User: The target is a class II aldolase/adducin family protein from Pseudomonadota, and the starting design is a 70-residue minibinder.

Target sequence: MPTAVDDICYELALANRIIAHEGVLDGFGHVSARHPLKPDHYLLSRSRSPELVEPGDILELDIDSNVVTPGNILPYGECVIHGEIFRARPDVLAVVHHHSPAVLPFCLTDLKLVPINGLGSVIGAEVPSWDSADEFGDTPMVLTTNEQGASLARALGPHAMVLMRRHGATVVGASLKEVVFRSIMSHRNAELLLRAHMVGKVTPLSAGEAKLAHDYSLQARPLGRAWEYWATRLTKAGELPPRSKTLVGGKGSRTSASKPKAKKKAKRRR

Starting binder: SLLDPFRDSEQFRTATSENRLASFYAWMAAERAAGNPDPRLEYDGMSDEEREEVLRELERLVDEQERARQ

Predicted complex (target, then binder):
């Protein structure tokens, strides 16, 4: 019987392929999930292009972004984006980082990414921006330190998405289905918004419309329908991830680490 | 059980089948942040099998509540 970890590893591979197939991910973006049993660990592919990710590529990292999976396997250089968001947001179970060509113009200009239709509302009424130069000056436009990841997580705050100036965007969700839905719909909203600006005056959703549509669109039924649709598109294209042995679901993953001194301060009681 | 105090929380009252794990994790973090007895201490001491059982019970409780709200 597949474990919860085995299921999430397959869903991660599927999520990577869905988002890539819909044009949001390119060769450099990534998708992560919080470990389904260990709140301070997360799952992320080894350094590999999203469209190529298989369940056997998924690594376990701790929240400081140290690779826990044995074998000296190289994670993405920007894994700190994921770890620091999971640290700051206990309610977040999945994270996507991407360079969507539709979203990037809002990372490059003063134009605000605002929801202009019902499905686009999943980005929230406002999308914050983070500029690495504010704290770190000139960088190669990658986040490689926990300090950089923590800075991004502060800019994200309680929001669903953050624009990263001259770089890309990071999207969060309470599940893989939610973060995939939000990533694709924010990409579609951005496409529509750019086109709308080319042809006339844009009228975004009101704050009330955005909130009501957001809450409606993220219910289980719309999410489930969208997931089924995207998975079906992959099936028809012959692009489902293969079933492969996972690295993370090993029998030795049981943690009776009831006494990790630094984190728990030995407060465990009976 | 670990879920007894969770059932009295705001996170449980608003949980859905889709966000149930997120709600539970957020509740545990909120208890620690508020200075209450930290539910992570009990949860982290569990085996994987015990945690899976907690998560199955969580699913049942949230599904029942969600149906009752409809």
């Amino acid at each position: 019987m597949p474990t919860a970890v085995d299921d999430i590893c397959y869903e991660l591979a599927l999520a990577n392929r869905i988002i890539a197939h819909e044009g949001v991910l390119d060769g450099f973006g990534h998708v992560s999930a919080r470990h389904p049993l260990k709140p301070d660990h997360y799952l992320l592919s080894r350094s590999r292009s999203p469209e190529l990710v298989e369940p056997g590529d998924i690594l376990e990292l701790d929240i400081d972004s140290n690779v826990v999976t044995p074998g000296n396997i190289l994670p993405y250089g920007e894994c700190v984006i994921h770890g620091e968001i999971f640290r700051a947001r206990p309610d977040v179970l999945a994270v996507v980082h991407h360079h969507s060509p539709a979203v990037l113009p809002f990372c490059l200009t003063d134009l605000k990414l605002v929801p202009i239709n019902g499905l686009g509302s999943v980005i929230g009424a406002e999308v914050p921006s983070w500029d690495s130069a504010d704290e770190f000056g000139d960088t190669p436009m990658v986040l490689t330190t926990n300090e950089q990841g923590a800075s991004l997580a502060r800019a994200l705050g309680p929001h669903a998405m953050v624009l990263m100036r001259r770089h890309g965007a990071t999207v969060v969700g309470a599940s893989l289905k939610e973060v995939v839905f939000r990533s694709i719909m924010s990409h579609r909203n951005a496409e529509l918004l750019l086109r709308a600006h080319m042809v006339g005056k844009v009228t975004p959703l009101s704050a009330g419309e955005a909130k009501l549509a957001h809450d409606y669109s993220l219910q289980a039924r719309p999410l489930g329908r969208a997931w089924e649709y995207w998975a079906t598109r992959l099936t028809k294209a012959g692009e489902l991830p293969p079933r492969s042995k996972t690295l993370v679901g090993g029998k030795g993953s049981r943690t009776s680490a009831s006494k990790p001194k630094a984190k728990k301060k030995a407060k465990r009681r009976r | 059980s670990l879920l007894d105090p969770f059932r009295d929380s705001e996170q449980f009252r608003t949980a859905t089948s889709e966000n149930r794990l997120a709600s539970f994790y957020a509740w545990m973090a909120a208890e620690r942040a508020a200075g209450n007895p930290d539910p992570r201490l009990e949860y982290d001491g569990m085996s994987d099998e015990e945690r899976e059982e907690v998560l199955r019970e969580l699913e049942r409780l949230v599904d029942e509540q969600e149906r009752a709200r409809q």

Where does the binder sit?

Advisor: It covers two target loop regions, around R34 to D40 and P90 to L93, and reaches target A174, S175 and L223. The binder presents its third, fourth and fifth helices, plus the loop residue E18. All structures and outcomes here come from calculation, with no experimental measurement. Each round is compared with the reference, meaning the best design so far.

User: What does D44Y do, in the binder's fourth helix?

Advisor: It brings a large predicted loss. Binder D44 has no lasting target contact, while the tyrosine lies against target P39 and D40. Binder R40 loses its hold on those same residues, salt bridge included, and a hydrogen bond to the target L37 backbone passes from binder Y43 to R51. The ring seems to displace a useful neighbour.

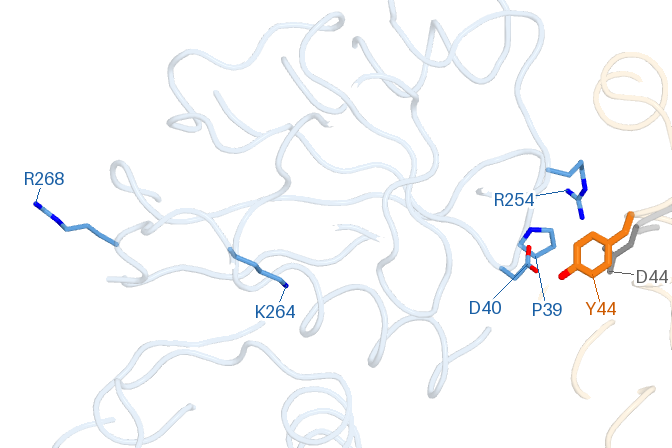
D44Y near target P39 and D40, with the old side chain gray, the new one orange and target residues blue. These views use one predicted model apiece and draw its polar contacts as dashes; the text goes by what most predictions agree on, which may be fewer bonds.

User: And A26Y, in the third helix?

Advisor: The binder is less likely to bind, by the model. The alanine touches target D91, and the tyrosine adds P90. Further away, binder E18 picks up target A220 but loses its hydrogen bond to S175, so the extra bulk may nudge the binder out of position.

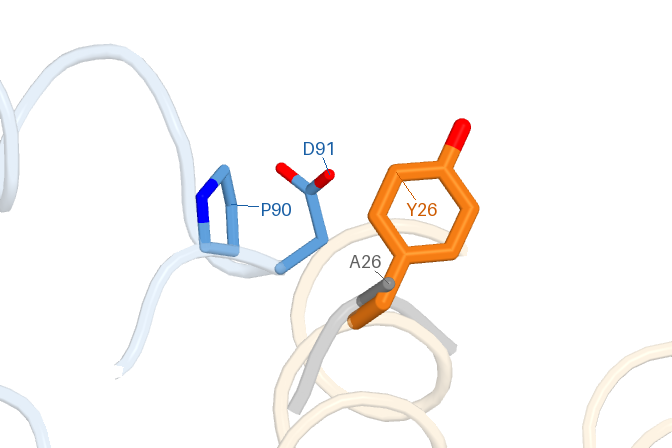
A26Y beside target P90 and D91.

User: How does G45A fare, in the fourth helix?

Advisor: It is predicted to be tolerated, with essentially no change. Alanine generally suits a helix better than glycine, but neither keeps a steady contact with the target here. The starting design remains the reference.

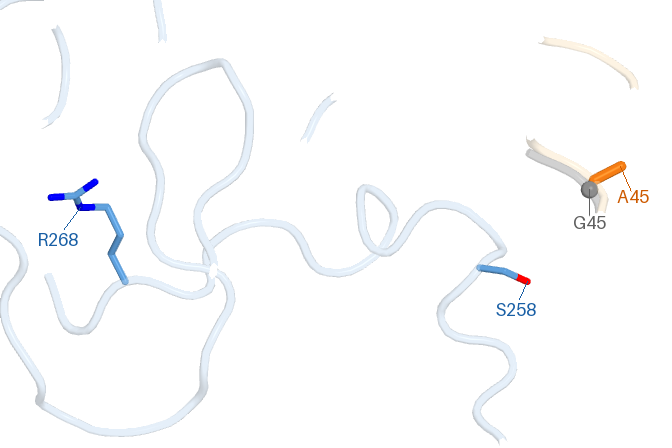
G45A with target S258 and R268.

User: What about E18D, in the loop?

Advisor: The modelled interaction gets weaker. The binder's glutamate hydrogen-bonds to target S175 and rests against S175 and L223. Aspartate, one carbon shorter, trades these for a salt bridge with target K177. Keeping the charge apparently cannot make up for the lost reach.

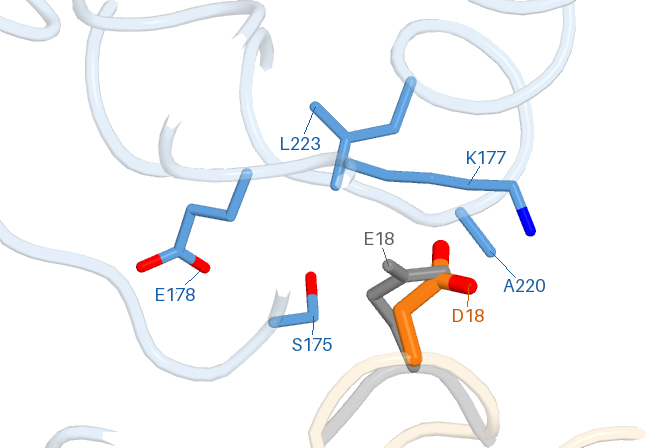
E18D among target S175, K177 and L223.

User: What happens with Y25F, in the third helix?

Advisor: It outperforms the reference in silico. The binder's tyrosine lies against target R34 and P39 and hydrogen-bonds to the backbone of H35 and P36. Phenylalanine keeps the packing and gives up the bonds. Perhaps the hydroxyl costs more to strip of water and accommodate than its bonds repay. Y25F joins the reference.

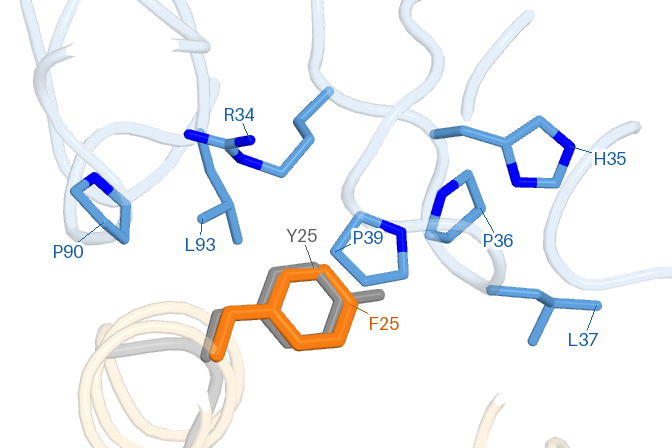
Y25F with target R34, H35, P36 and P39.

User: And Y43W, in the fourth helix?

Advisor: This swap is predicted to be advantageous. Both residues touch target L37 and hydrogen-bond to its backbone, though tryptophan lets go of P39. Meanwhile binder F25 gains target P36, and binder E52 settles against target A4, bonding to its backbone. The indole may seat the whole binder better while still supplying a donor. The reference now carries Y25F/Y43W.

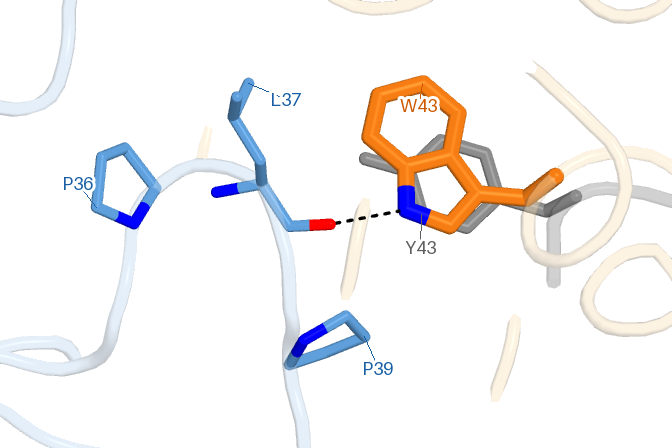
Y43W next to target P36, L37 and P39.

User: What does F25Q do?

Advisor: The binder becomes much less likely to bind, by the model. Its phenylalanine sits against target R34, P36 and P39. Glutamine hydrogen-bonds to R34 but packs only against P39. A flexible polar side chain is probably a poor substitute for a flat face against prolines and an arginine.

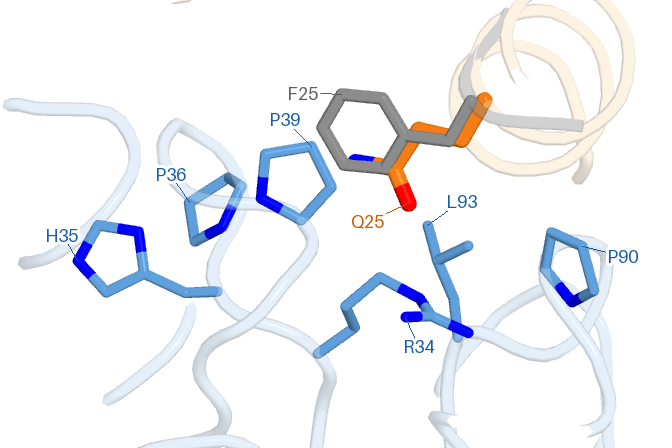
F25Q among target R34, P36 and P39.

User: How about W43F?

Advisor: It is a predicted loss. Phenylalanine touches target L37 and P39, and binder L55 gains target P36, but the hydrogen bond to the L37 backbone disappears. Tyrosine and tryptophan can both donate that bond, which suggests that this position benefits from a donor on its ring.

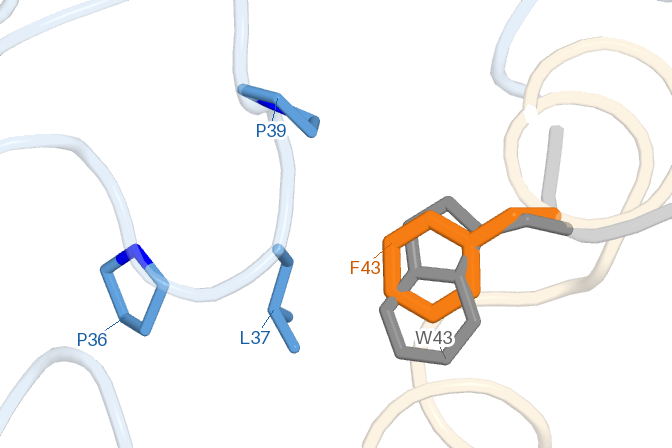
W43F beside target L37 and P39.

User: And E18W?

Advisor: It underperforms in silico. In the reference, the binder's glutamate bonds to target S175 and also touches K177 and L223. Tryptophan spreads across target K177, A220, L223 and G224 but leaves S175. Aspartate loses S175 too, so that hydrogen bond plausibly matters more than added surface.

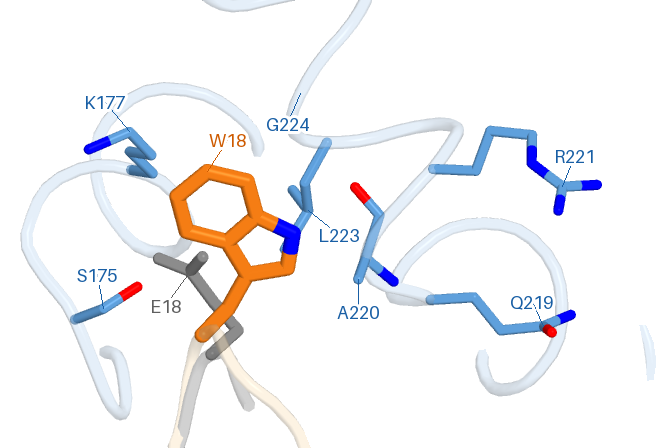
E18W with target S175, K177, A220, L223 and G224.

User: What comes of F25L?

Advisor: The modelled interaction gets far weaker. Leucine keeps target P39 but loses R34 and P36, and a new contact between binder W43 and target P39 does not compensate. Being hydrophobic seems insufficient without the ring's length and breadth.

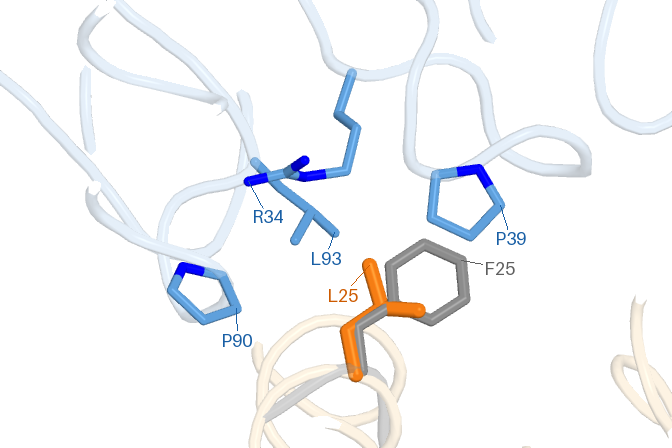
F25L near target R34 and P39, with the old binder laid onto the new pose.

User: And F25I?

Advisor: It is predicted to be severely damaging. Isoleucine touches target R34, P39 and P90 but misses P36. The binder shifts, bringing its E18 to target A220 and its W43 to target P39. The branched side chain probably cannot fill the space as an aromatic ring does.

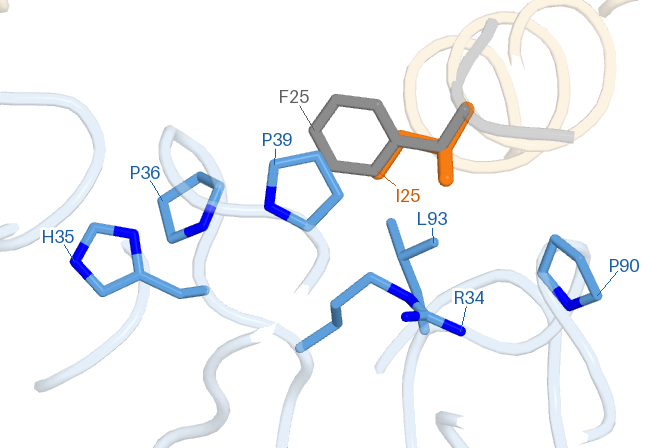
F25I among target R34, P36, P39 and P90.

User: What about A22L, in the third helix?

Advisor: That gives a large predicted loss. The binder's alanine nestles against target L93 and A174, whereas with leucine the model cannot place the binder reliably. There are no trustworthy new contacts to read, but crowding is a likely cause.

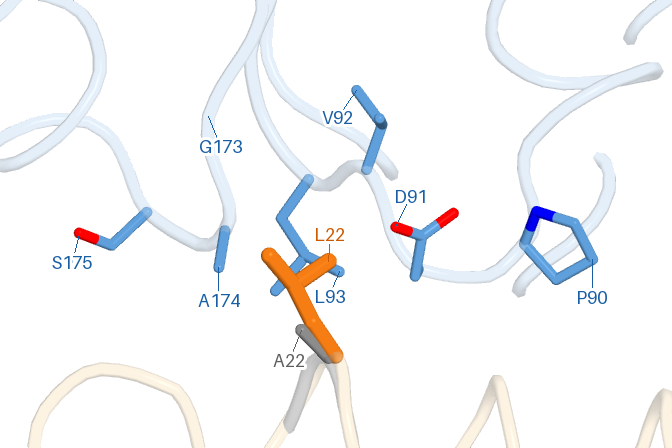
A22L near target L93 and A174, with the variant laid onto the earlier design's pose.

User: How does R40M do, in the fourth helix?

Advisor: The binder is less likely to bind, by the model. Methionine lies against target P39 just as arginine does, but being uncharged it cannot form the salt bridge with target D40. The charge pair therefore appears to contribute something beyond packing.

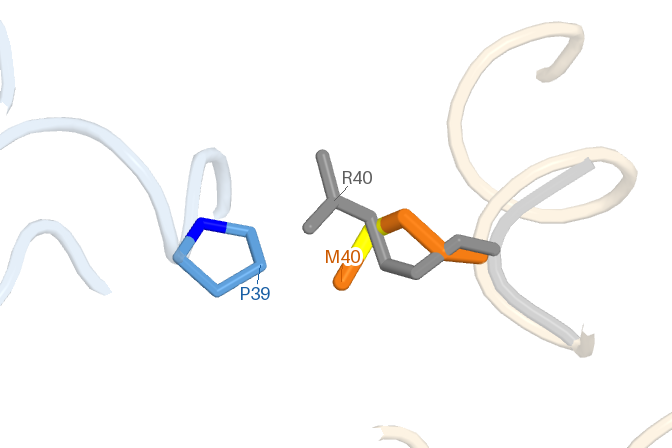
R40M beside target P39, with the old binder laid onto the new pose.

User: And A29G, in the third helix?

Advisor: It underperforms badly in silico. The alanine's methyl rests on target P90, which glycine only grazes. That is a small contact for so large an effect, and glycine's tendency to loosen helices may add to the cost.

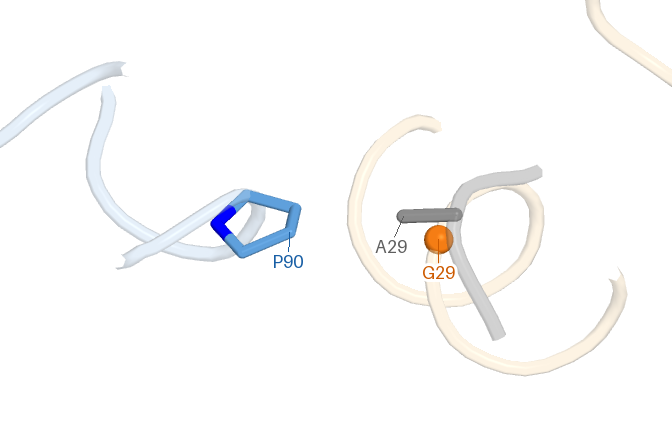
A29G opposite target P90.

User: What does L55Y do, in the fifth helix?

Advisor: The modelled interaction weakens. The binder's leucine touches target L37, and tyrosine adds A4 and P36. Binder E18, W43 and R56 also gain contacts, with target A220, P39 and the P2 backbone respectively, while binder D48 loses target L37. The contacts do not clearly explain the result, though the fit around L37 may suffer.

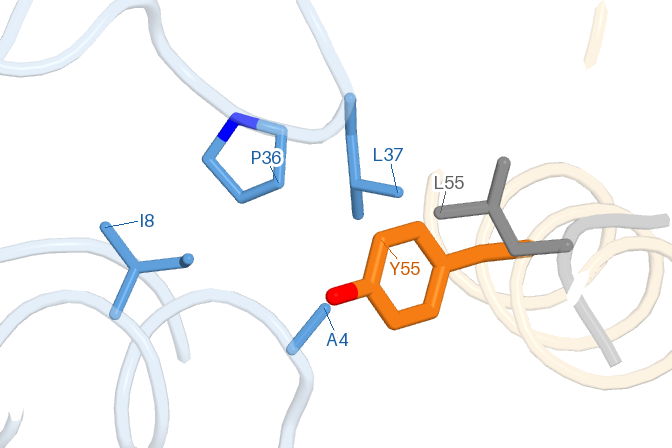
L55Y with target A4, P36 and L37.

User: How about A22Y?

Advisor: It is predicted to be highly damaging. Alanine's fit against target L93 and A174 gives way to a complex with no dependable arrangement. As with leucine, the side chain is probably too big for the gap.

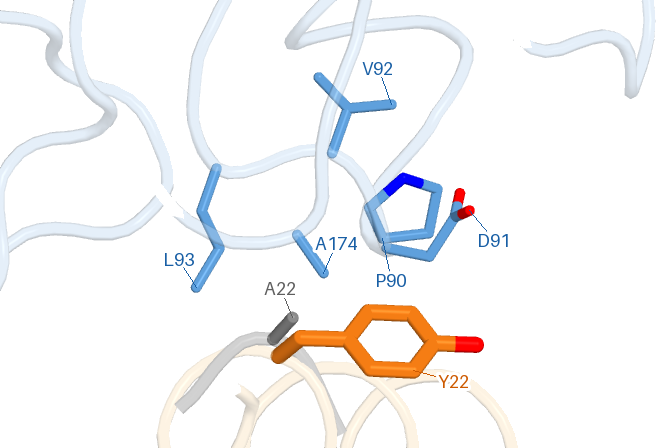
A22Y near target D91, L93 and A174.

User: And N36D, in a binder loop?

Advisor: The prediction is about unchanged. Neither asparagine nor aspartate holds a contact with the target, so the added negative charge presumably has little to act on. The reference stays as it is.

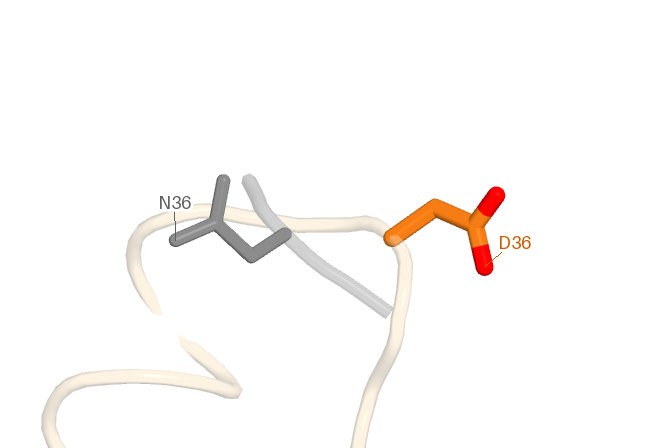
N36D, with no target residue close enough to be drawn.

User: What happens with A22N?

Advisor: The binder is far less likely to bind, by the model. Its placement again becomes uncertain once the alanine facing target L93 and A174 is replaced. Aliphatic, aromatic and polar replacements all behave this way, which points to size as the shared problem.

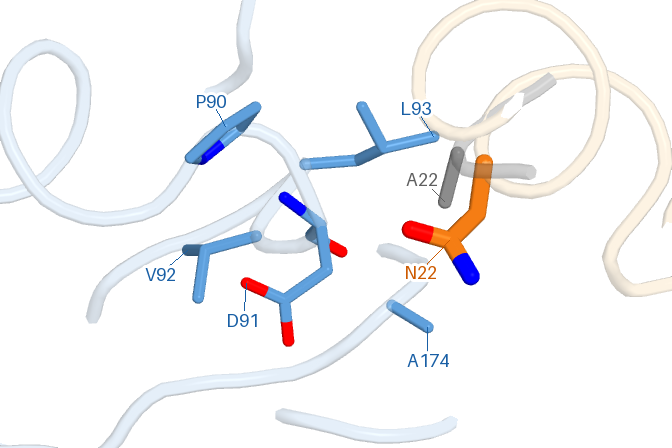
A22N near target D91, L93 and A174.

User: Which design comes out best overall?

Advisor: The one carrying Y25F/Y43W. It far outperforms the starting design in silico, and its interface is predicted with confidence.

Final binder: SLLDPFRDSEQFRTATSENRLASFFAWMAAERAAGNPDPRLEWDGMSDEEREEVLRELERLVDEQERARQ

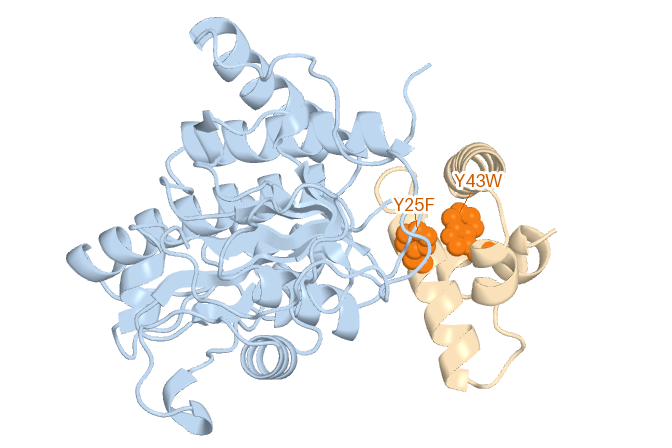
The whole final complex, with the target pale blue, the binder pale orange and the side chains that differ from the start as orange spheres.

User: So what does this target want from a binder?

Advisor: The predictions favor a close-fitting third helix, with phenylalanine at binder position 25 against target R34, P36 and P39. Around it they favor alanines: binder A22 against target L93 and A174, A26 against target D91, and A29 against target P90.

They also favor three polar links. Binder W43 bonds to the target L37 backbone, binder R40 pairs with target D40, and binder E18 reaches target S175. Binder D48, R51 and L55 surround target L37, with leucine preferred over tyrosine at 55. Binder L21 touches target P36 and L93, and binder E52 meets target T3 and A4, but L21, D48, R51 and E52 are never swapped, so their preferences are unknown.

The model argues against enlarging binder A22, against tyrosine at 26 or 44, glycine at 29 and non-aromatic residues at 25, and against giving up those polar links. The conservative swaps at binder positions 36 and 45 make little difference. Across these rounds, a well-fitted side chain tends to do better in the predictions than one that simply touches more of the target.